An isoleucine on a helix of the target, a bacterial gamma-glutamylcyclotransferase, sat where all three CDR loops of the starting nanobody met. The structures and binding changes described here were predicted by a model, and none is an experimental result.

Target sequence: MYYFAYGSNMNLDQMKIRCPDSIFIRRVFLTGYRFVYDGKSYSRRGGVANIVKSAEDIVWGGLFEITESCLKNLDEYEGYPSFYNRKEFQVQDDERNFFNAIAYYRTGKVPSEPSSSYRQEVIQGARDCGLPEEYIKENL

Starting nanobody: EVQLVESGGGLVQAGGSLRLFCAASGFTVSDYNVAWLRQAPGKRREWVALITKSGSTYYADSVKDRFTISRDNAKNTVSLQMNSLKPEDTAIYFCARAPRLGSLLWGQGTQVTVSS

The two are predicted to dock like this:
């Protein structure tokens, strides 16, 4: 099954350790959404990565192939279903190939600044996945 | 304070063996997935071996059947037994803890040098 990471799980070392069976495929993007830091996480000491509907925006991330065992591990790490929810989203690569991928999201949250360490984790993960540098600068 | 400290690195001849240790303080090692990674000069850091909370083990293809990861809960350590060492195993070896909701915790690394 496919998993779309747009937050700290784009960090390939973190993703491998959390999900030993995972395989990074390529960078992809989700249309009709934008990246935000919102809500509050005590363990992350601030806002955390989320996506919200926004008709003219896109969210870049990493596409991973995962197992059912990996999905159970991710659910635990993401606090599903109470902290994050999840569903399938349609994402695409640079060559117009489409993938149905699971991603985690939250609703009803207020924008909030992340800690500097959490922001750096997300930025490093974005670079690990090869996301466009202009996207990283403008959105993360 | 939460820490990981690697030890046991050194110089060894090809075909030899070495055992690395990762000592954890400030947390219980069996509550987390713990991995060994390595970085050779001029190369990207690569994953080597992993032990899960439940005790399942995973190995990179390049080290499978030569390396064994294990955990000693009484000593709060994870170790890496490295047998049949090759010059291409030369690297700085790091242990890392998978976070629940935090950043990866890394040790400082220990150098392993395999001479031909």
């Amino acid at each position: 099954m496919y998993y779309f990471a747009y937050g700290s799980n784009m960090n390939l070392d973190q993703m491998k350790i959390r999900c030993p069976d995972s395989i990074f495929i390529r960078r992809v993007f989700l249309t009709g959404y934008r990246f935000v830091y919102d809500g509050k996480s005590y363990s992350r000491r601030g806002g955390v990565a989320n996506i919200v509907k926004s008709a003219e925006d896109i969210v870049w991330g990493g596409l991973f192939e995962i197992t059912e065992s990996c999905l159970k591990n991710l659910d635990e790490y993401e606090g599903y279903p109470s902290f994050y929810n999840r569903k399938e989203f349609q994402v695409q690569d640079d060559e117009r190939n489409f993938f149905n991928a699971i991603a985690y999201y939250r609703t009803g949250k207020v924008p909030s600044e992340p800690s500097s360490s959490y922001r750096q984790e997300v930025i490093q993960g974005a670079r690990d996945c090869g996301l466009p540098e202009e996207y990283i600068k403008e959105n993360l | 304070e939460v820490q990981l400290v690697e030890s046991g690195g050194g110089l060894v001849q090809a075909g030899g063996s070495l055992r690395l240790f990762c000592a954890a303080s400030g947390f219980t090692v069996s509550d987390y997935n713990v991995a060994w990674l390595r970085q050779a000069p001029g190369k990207r850091r690569e994953w080597v071996a992993l032990i899960t909370k439940s005790g399942s083990t995973y190995y990179a293809d390049s080290v499978k059947d030569r390396f064994t990861i294990s955990r000693d809960n009484a000593k709060n350590t994870v170790s890496l037994q490295m047998n049949s060492l090759k010059p291409e195993d030369t690297a700085i070896y790091f242990c890392a803890r998978a976070p629940r909701l935090g950043s990866l915790l890394w040790g400082q690394g220990t150098q392993v040098t395999v001479s031909s």

That isoleucine was target I17. Numbering is sequential along each chain, not by an antibody scheme. Every substitution was in the nanobody, and each design was built on and compared with the current lead, initially the starting sequence.

## Design 1: R100Y+L104Y

In CDR3, R100 grazed target Y77, while L104 rested against target Q14 and I17. With tyrosine at both positions, computed binding went down sharply. No reliable pose emerged. A ring may have been too bulky beside I17, but either substitution could have been responsible.

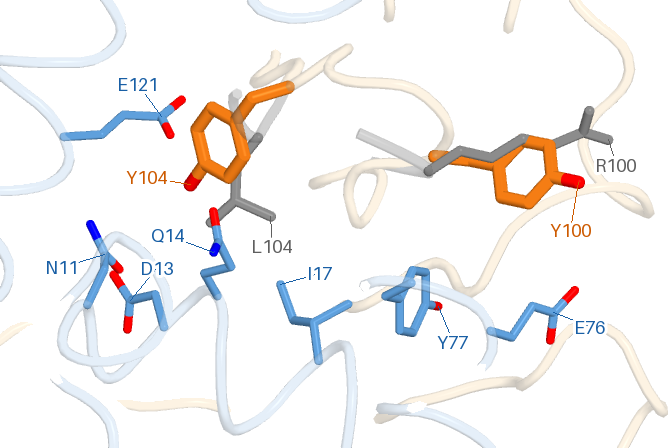
R100Y+L104Y overlaid on the earlier pose near target Q14, I17 and Y77, with old side chains gray, new ones orange and target residues blue. Dashes in these pictures mark polar contacts in a single prediction; the text counts only contacts that most of the models share.

## Design 2: L50Y

L50 in CDR2 lay against target I17 and P20. Tyrosine here sent computed binding far down, and the nanobody could not be placed with confidence. This small nonpolar patch probably lacked room for the ring.

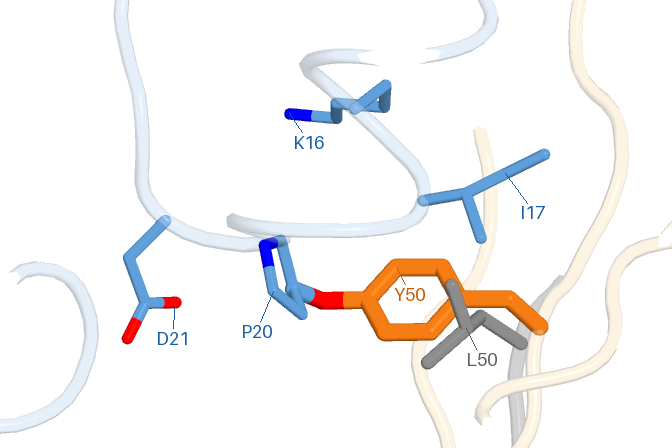
L50Y beside target K16, I17, P20 and D21.

## Design 3: A96V+L101V

In CDR3, A96 only brushed target I17, and L101 lightly touched target R18, S43 and Y77. Computed binding held about level, so the current lead stayed. V96 now met I17, V101 met S43, and framework R45 formed a salt bridge with target D13, yet these contacts brought no clear benefit.

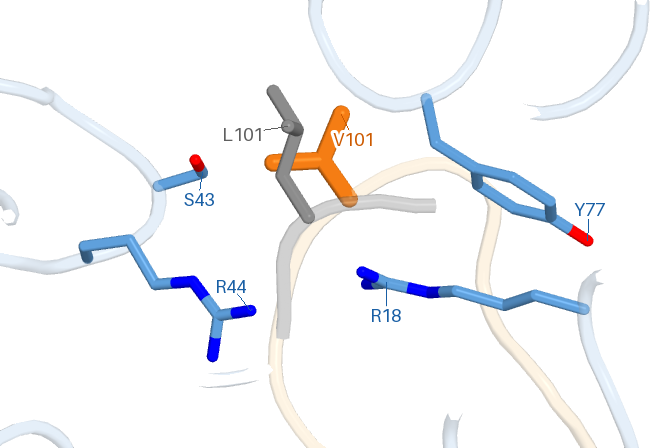
L101V near target R18, S43, R44 and Y77.

## Design 4: G102Y+S103R

CDR3's G102 skimmed target Q14, R18 and R44, and S103 hydrogen-bonded to target E121. The pair took computed binding down and left no dependable pose. Crowding, or added positive charge near two target arginines, may have been the cause.

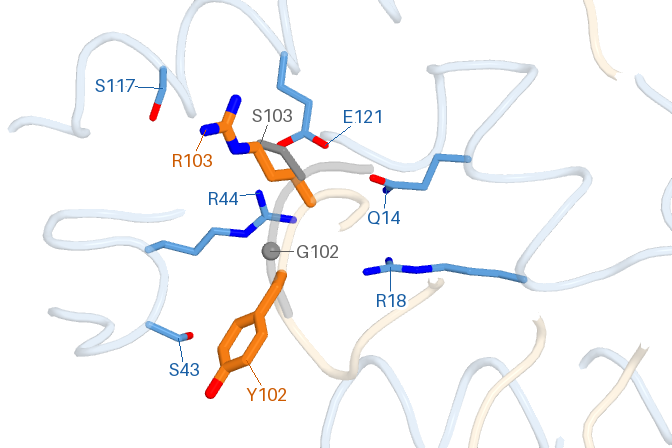
G102Y+S103R among target Q14, R18, R44 and E121.

## Design 5: S103G

This substitution removed the serine side chain from the residue that hydrogen-bonded to target E121. Computed binding went up, making this the current lead. G103 made only faint contacts, but nearby L101 gained a backbone-to-backbone hydrogen bond with target Y77 and contact with target F83. Glycine's flexibility probably let the loop settle more closely.

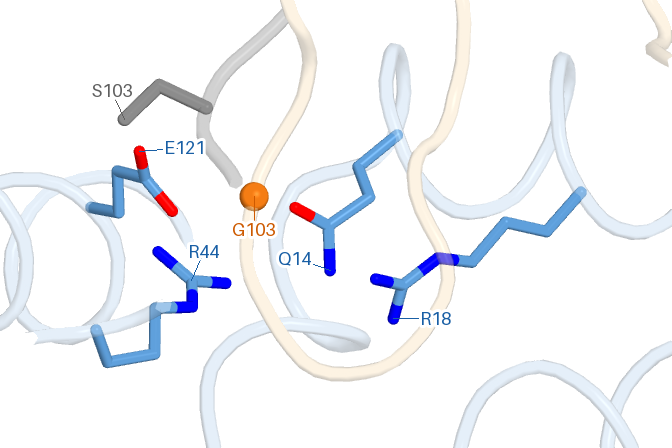
S103G near target Q14, R18, R44 and E121.

## Design 6: G103L

G103 lay just within reach of target Q14, R18, R44 and E121. Leucine left computed binding essentially unchanged and was not kept. L103 made a backbone hydrogen bond to target R44 and leaned on it and on target S117, Y118 and E121. The extra packing may have merely offset lost flexibility.

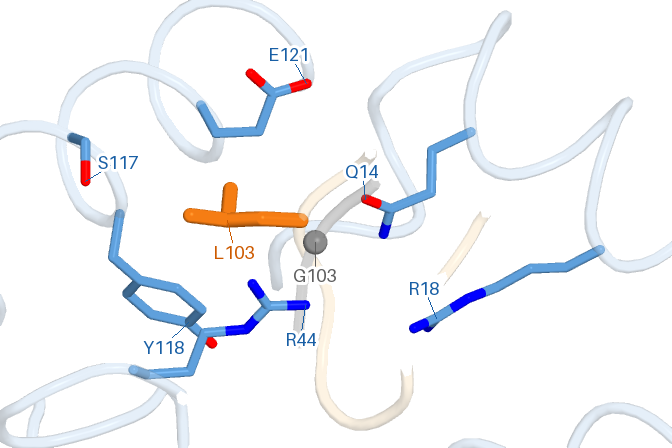
G103L with target R44, S117, Y118 and E121.

## Design 7: T52L+G102S

T52 in CDR2 grazed target P20, while the G102 backbone now hydrogen-bonded to target R18 and R44. Computed binding dropped steeply, with no trustworthy pose. Serine may have disturbed a backbone shape suited to glycine, although T52L could also have contributed.

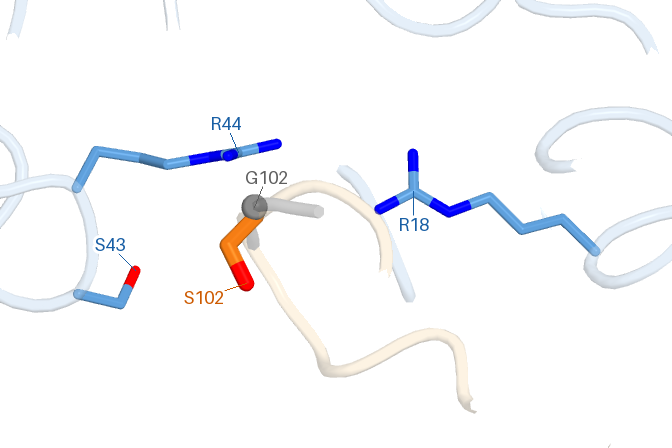
G102S beside target R18, S43 and R44.

## Design 8: G102S+L104G

G102 held those same backbone bonds, and L104 covered target Q14 and I17. Substituting both drove computed binding a long way down. The pose was again unresolved. G102S was the common suspect, but removing leucine's nonpolar contact with I17 was also a plausible cause.

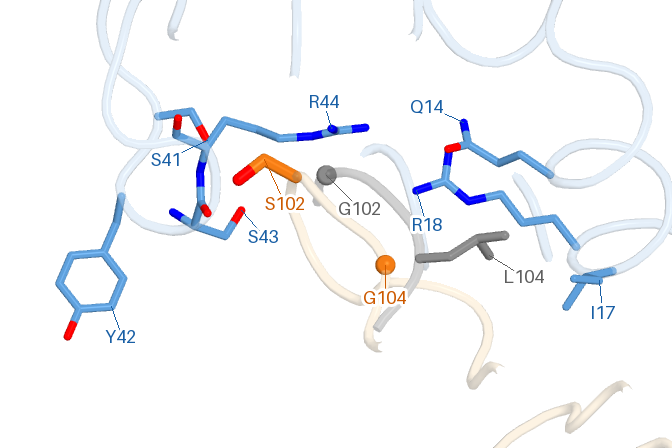
G102S+L104G overlaid on the earlier pose near target Q14, I17, R18 and R44.

## Design 9: A35S

The methyl group of A35 in CDR1 sat against target I17. Adding just a hydroxyl brought a large fall in computed binding, and no convincing complex was modelled. Burying a polar group against isoleucine was probably costly.

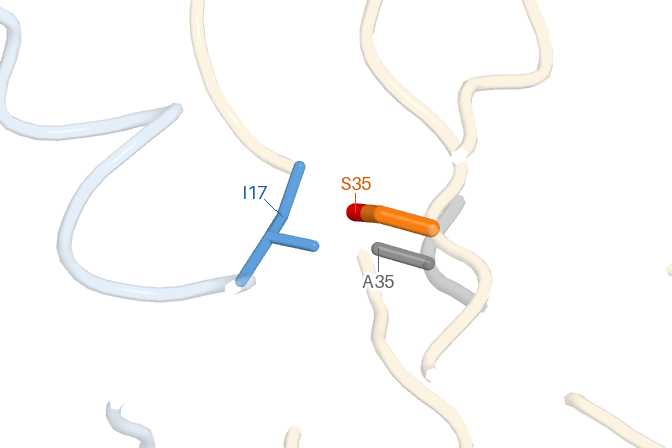
A35S next to target I17.

## Design 10: N33P

N33 in CDR1 both touched target I17 and hydrogen-bonded to its backbone. With proline, computed binding went down heavily and the placement became uncertain. Proline cannot donate a hydrogen bond, and it may also have distorted the loop.

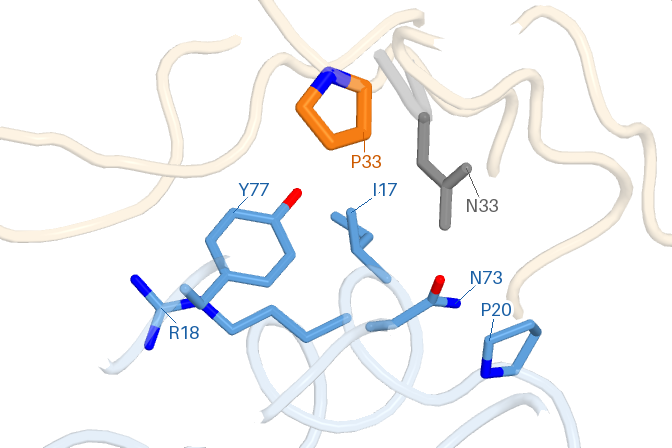
N33P near target I17, R18 and P20.

## Design 11: L50I+R100K

L50 rested on target I17 and P20, and R100 by now formed a salt bridge with target E76. Computed binding rose, and both substitutions entered the current lead. I50 reached target K16 as well as I17 and P20. K100 had only light contacts in place of the salt bridge, and L101 lost its backbone bond to target Y77. A better fit of isoleucine may have outweighed those losses, but neither substitution was tested alone.

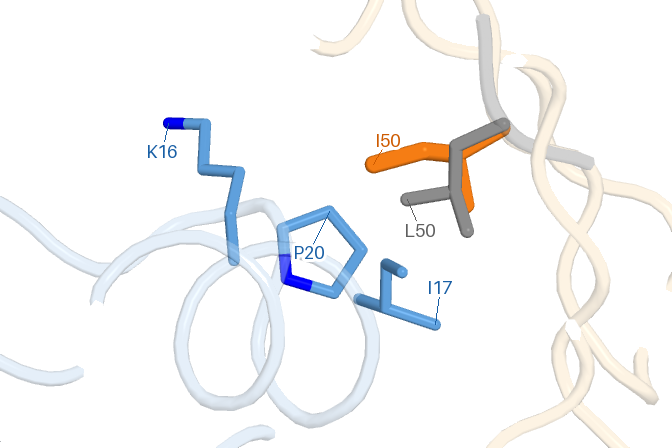
L50I against target K16, I17 and P20.

## Design 12: S54G+P99I

S54 in CDR2 had no consistent target contact, and P99 in CDR3 brushed target R18 and Y77. This design moved computed binding up and became the current lead.

G54 still made no lasting contact, while the I99 backbone hydrogen-bonded to target R18, which lost its bond to G102. L101 regained its backbone bond with target Y77 and reached target Y84, and the G103 backbone bonded to target Q14. Removing proline's constraint plausibly let CDR3 rearrange, though S54G may have shared the credit.

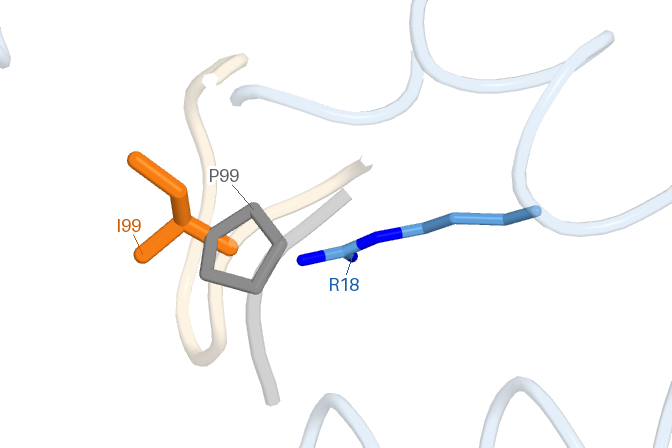
P99I beside target R18.

## Design 13: G103Q

In the current lead, the G103 backbone hydrogen-bonded to target Q14 and E121. Computed binding went down with glutamine. Q103 lay against target R44 and E121 without those bonds. Despite some gains elsewhere, A98 lost contact with target R18, and L101 with target Y84, suggesting that the loop had shifted unfavorably.

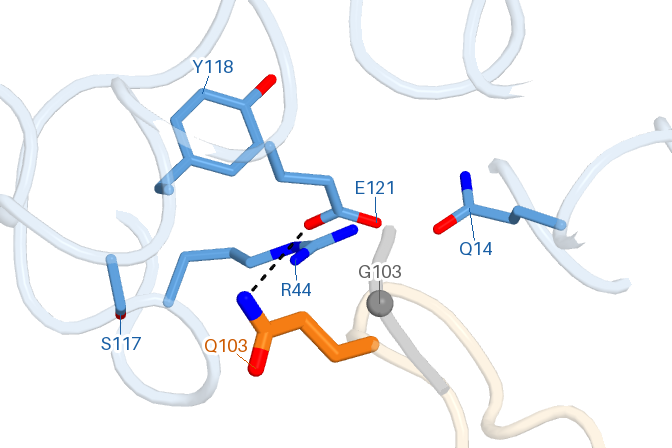
G103Q near target Q14, R44 and E121.

## Design 14: N33L

N33, still bonded to the target I17 backbone, was exchanged for a nonpolar residue of similar size. The result was a steep drop in computed binding. L33 touched target I17 and P20 but made no hydrogen bond, and framework R45 lost its salt bridge to target D13. New contacts, including a bond from Y58 to target D21, did not compensate. Asparagine's amide probably mattered more than added packing.

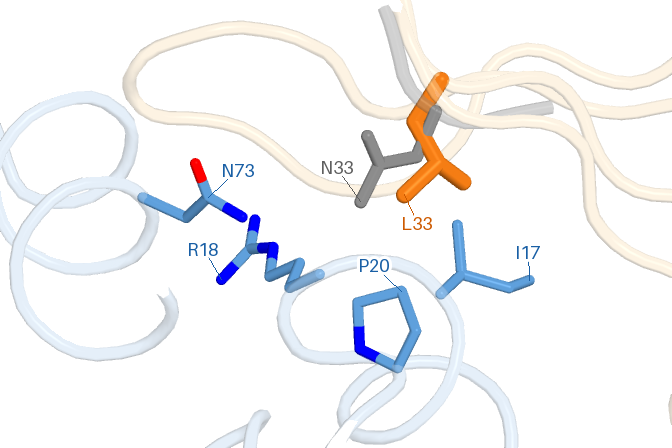
N33L with target I17, R18, P20 and N73.

## Design 15: N33I+K53H

N33 bonded to target I17, and K53 in CDR2 formed a salt bridge with target E76. Replacing both lowered computed binding. I33 rested on target P20 and H53 scarcely reached target N73, so both polar links were gone, and either loss could have mattered. The contacts did not explain why the drop was smaller than with N33L.

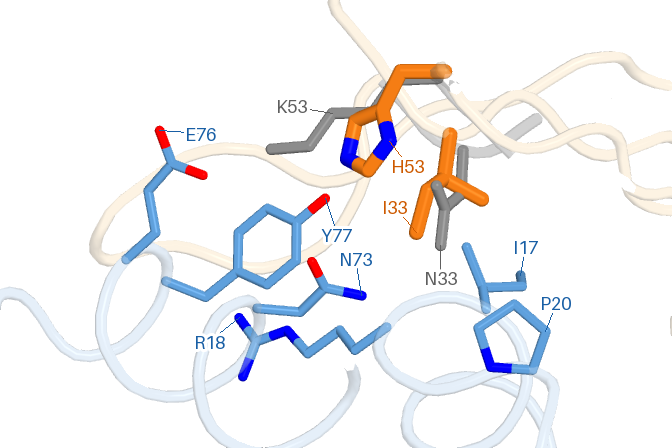
N33I+K53H near target I17, P20, N73 and E76.

## What the predictions favored

Design 12 was the best overall, carrying L50I+S54G+P99I+R100K+S103G. Its computed binding was far above the start's, and its interface was predicted with moderate confidence.

Final nanobody: EVQLVESGGGLVQAGGSLRLFCAASGFTVSDYNVAWLRQAPGKRREWVAIITKGGSTYYADSVKDRFTISRDNAKNTVSLQMNSLKPEDTAIYFCARAIKLGGLLWGQGTQVTVSS

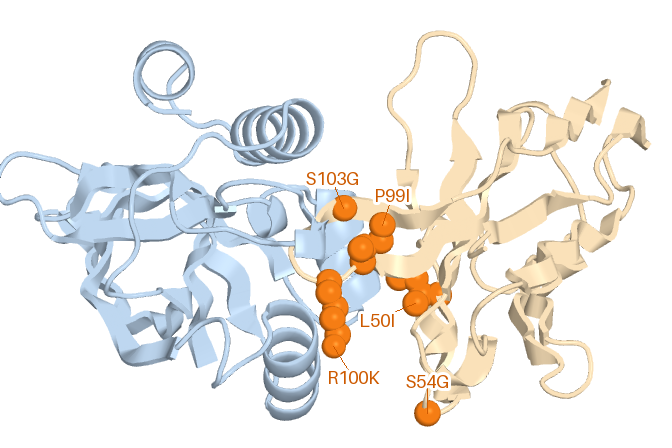
The final complex, with the target pale blue, the nanobody pale orange and side chains that differ from the start as orange spheres.

Around target K16, I17 and P20, the predictions favored nonpolar side chains of modest size, namely the nanobody's A35, I50 and L104, flanked by aromatic W47 and Y58. Asparagine at 33 supplied a hydrogen bond to the target backbone.

In CDR3, they favored backbone hydrogen bonds from I99, L101, G102 and G103, with the L101 side chain against target F83 and Y84. The nanobody's positively charged R44, R45 and K53 paired with target D128, D13 and E76, respectively.

They disfavored replacing N33, adding a hydroxyl at 35, and placing tyrosine at 50 or glutamine at 103, where leucine had been tolerated. Every design that changed G102 or L104 also lost computed binding, although neither position was changed alone.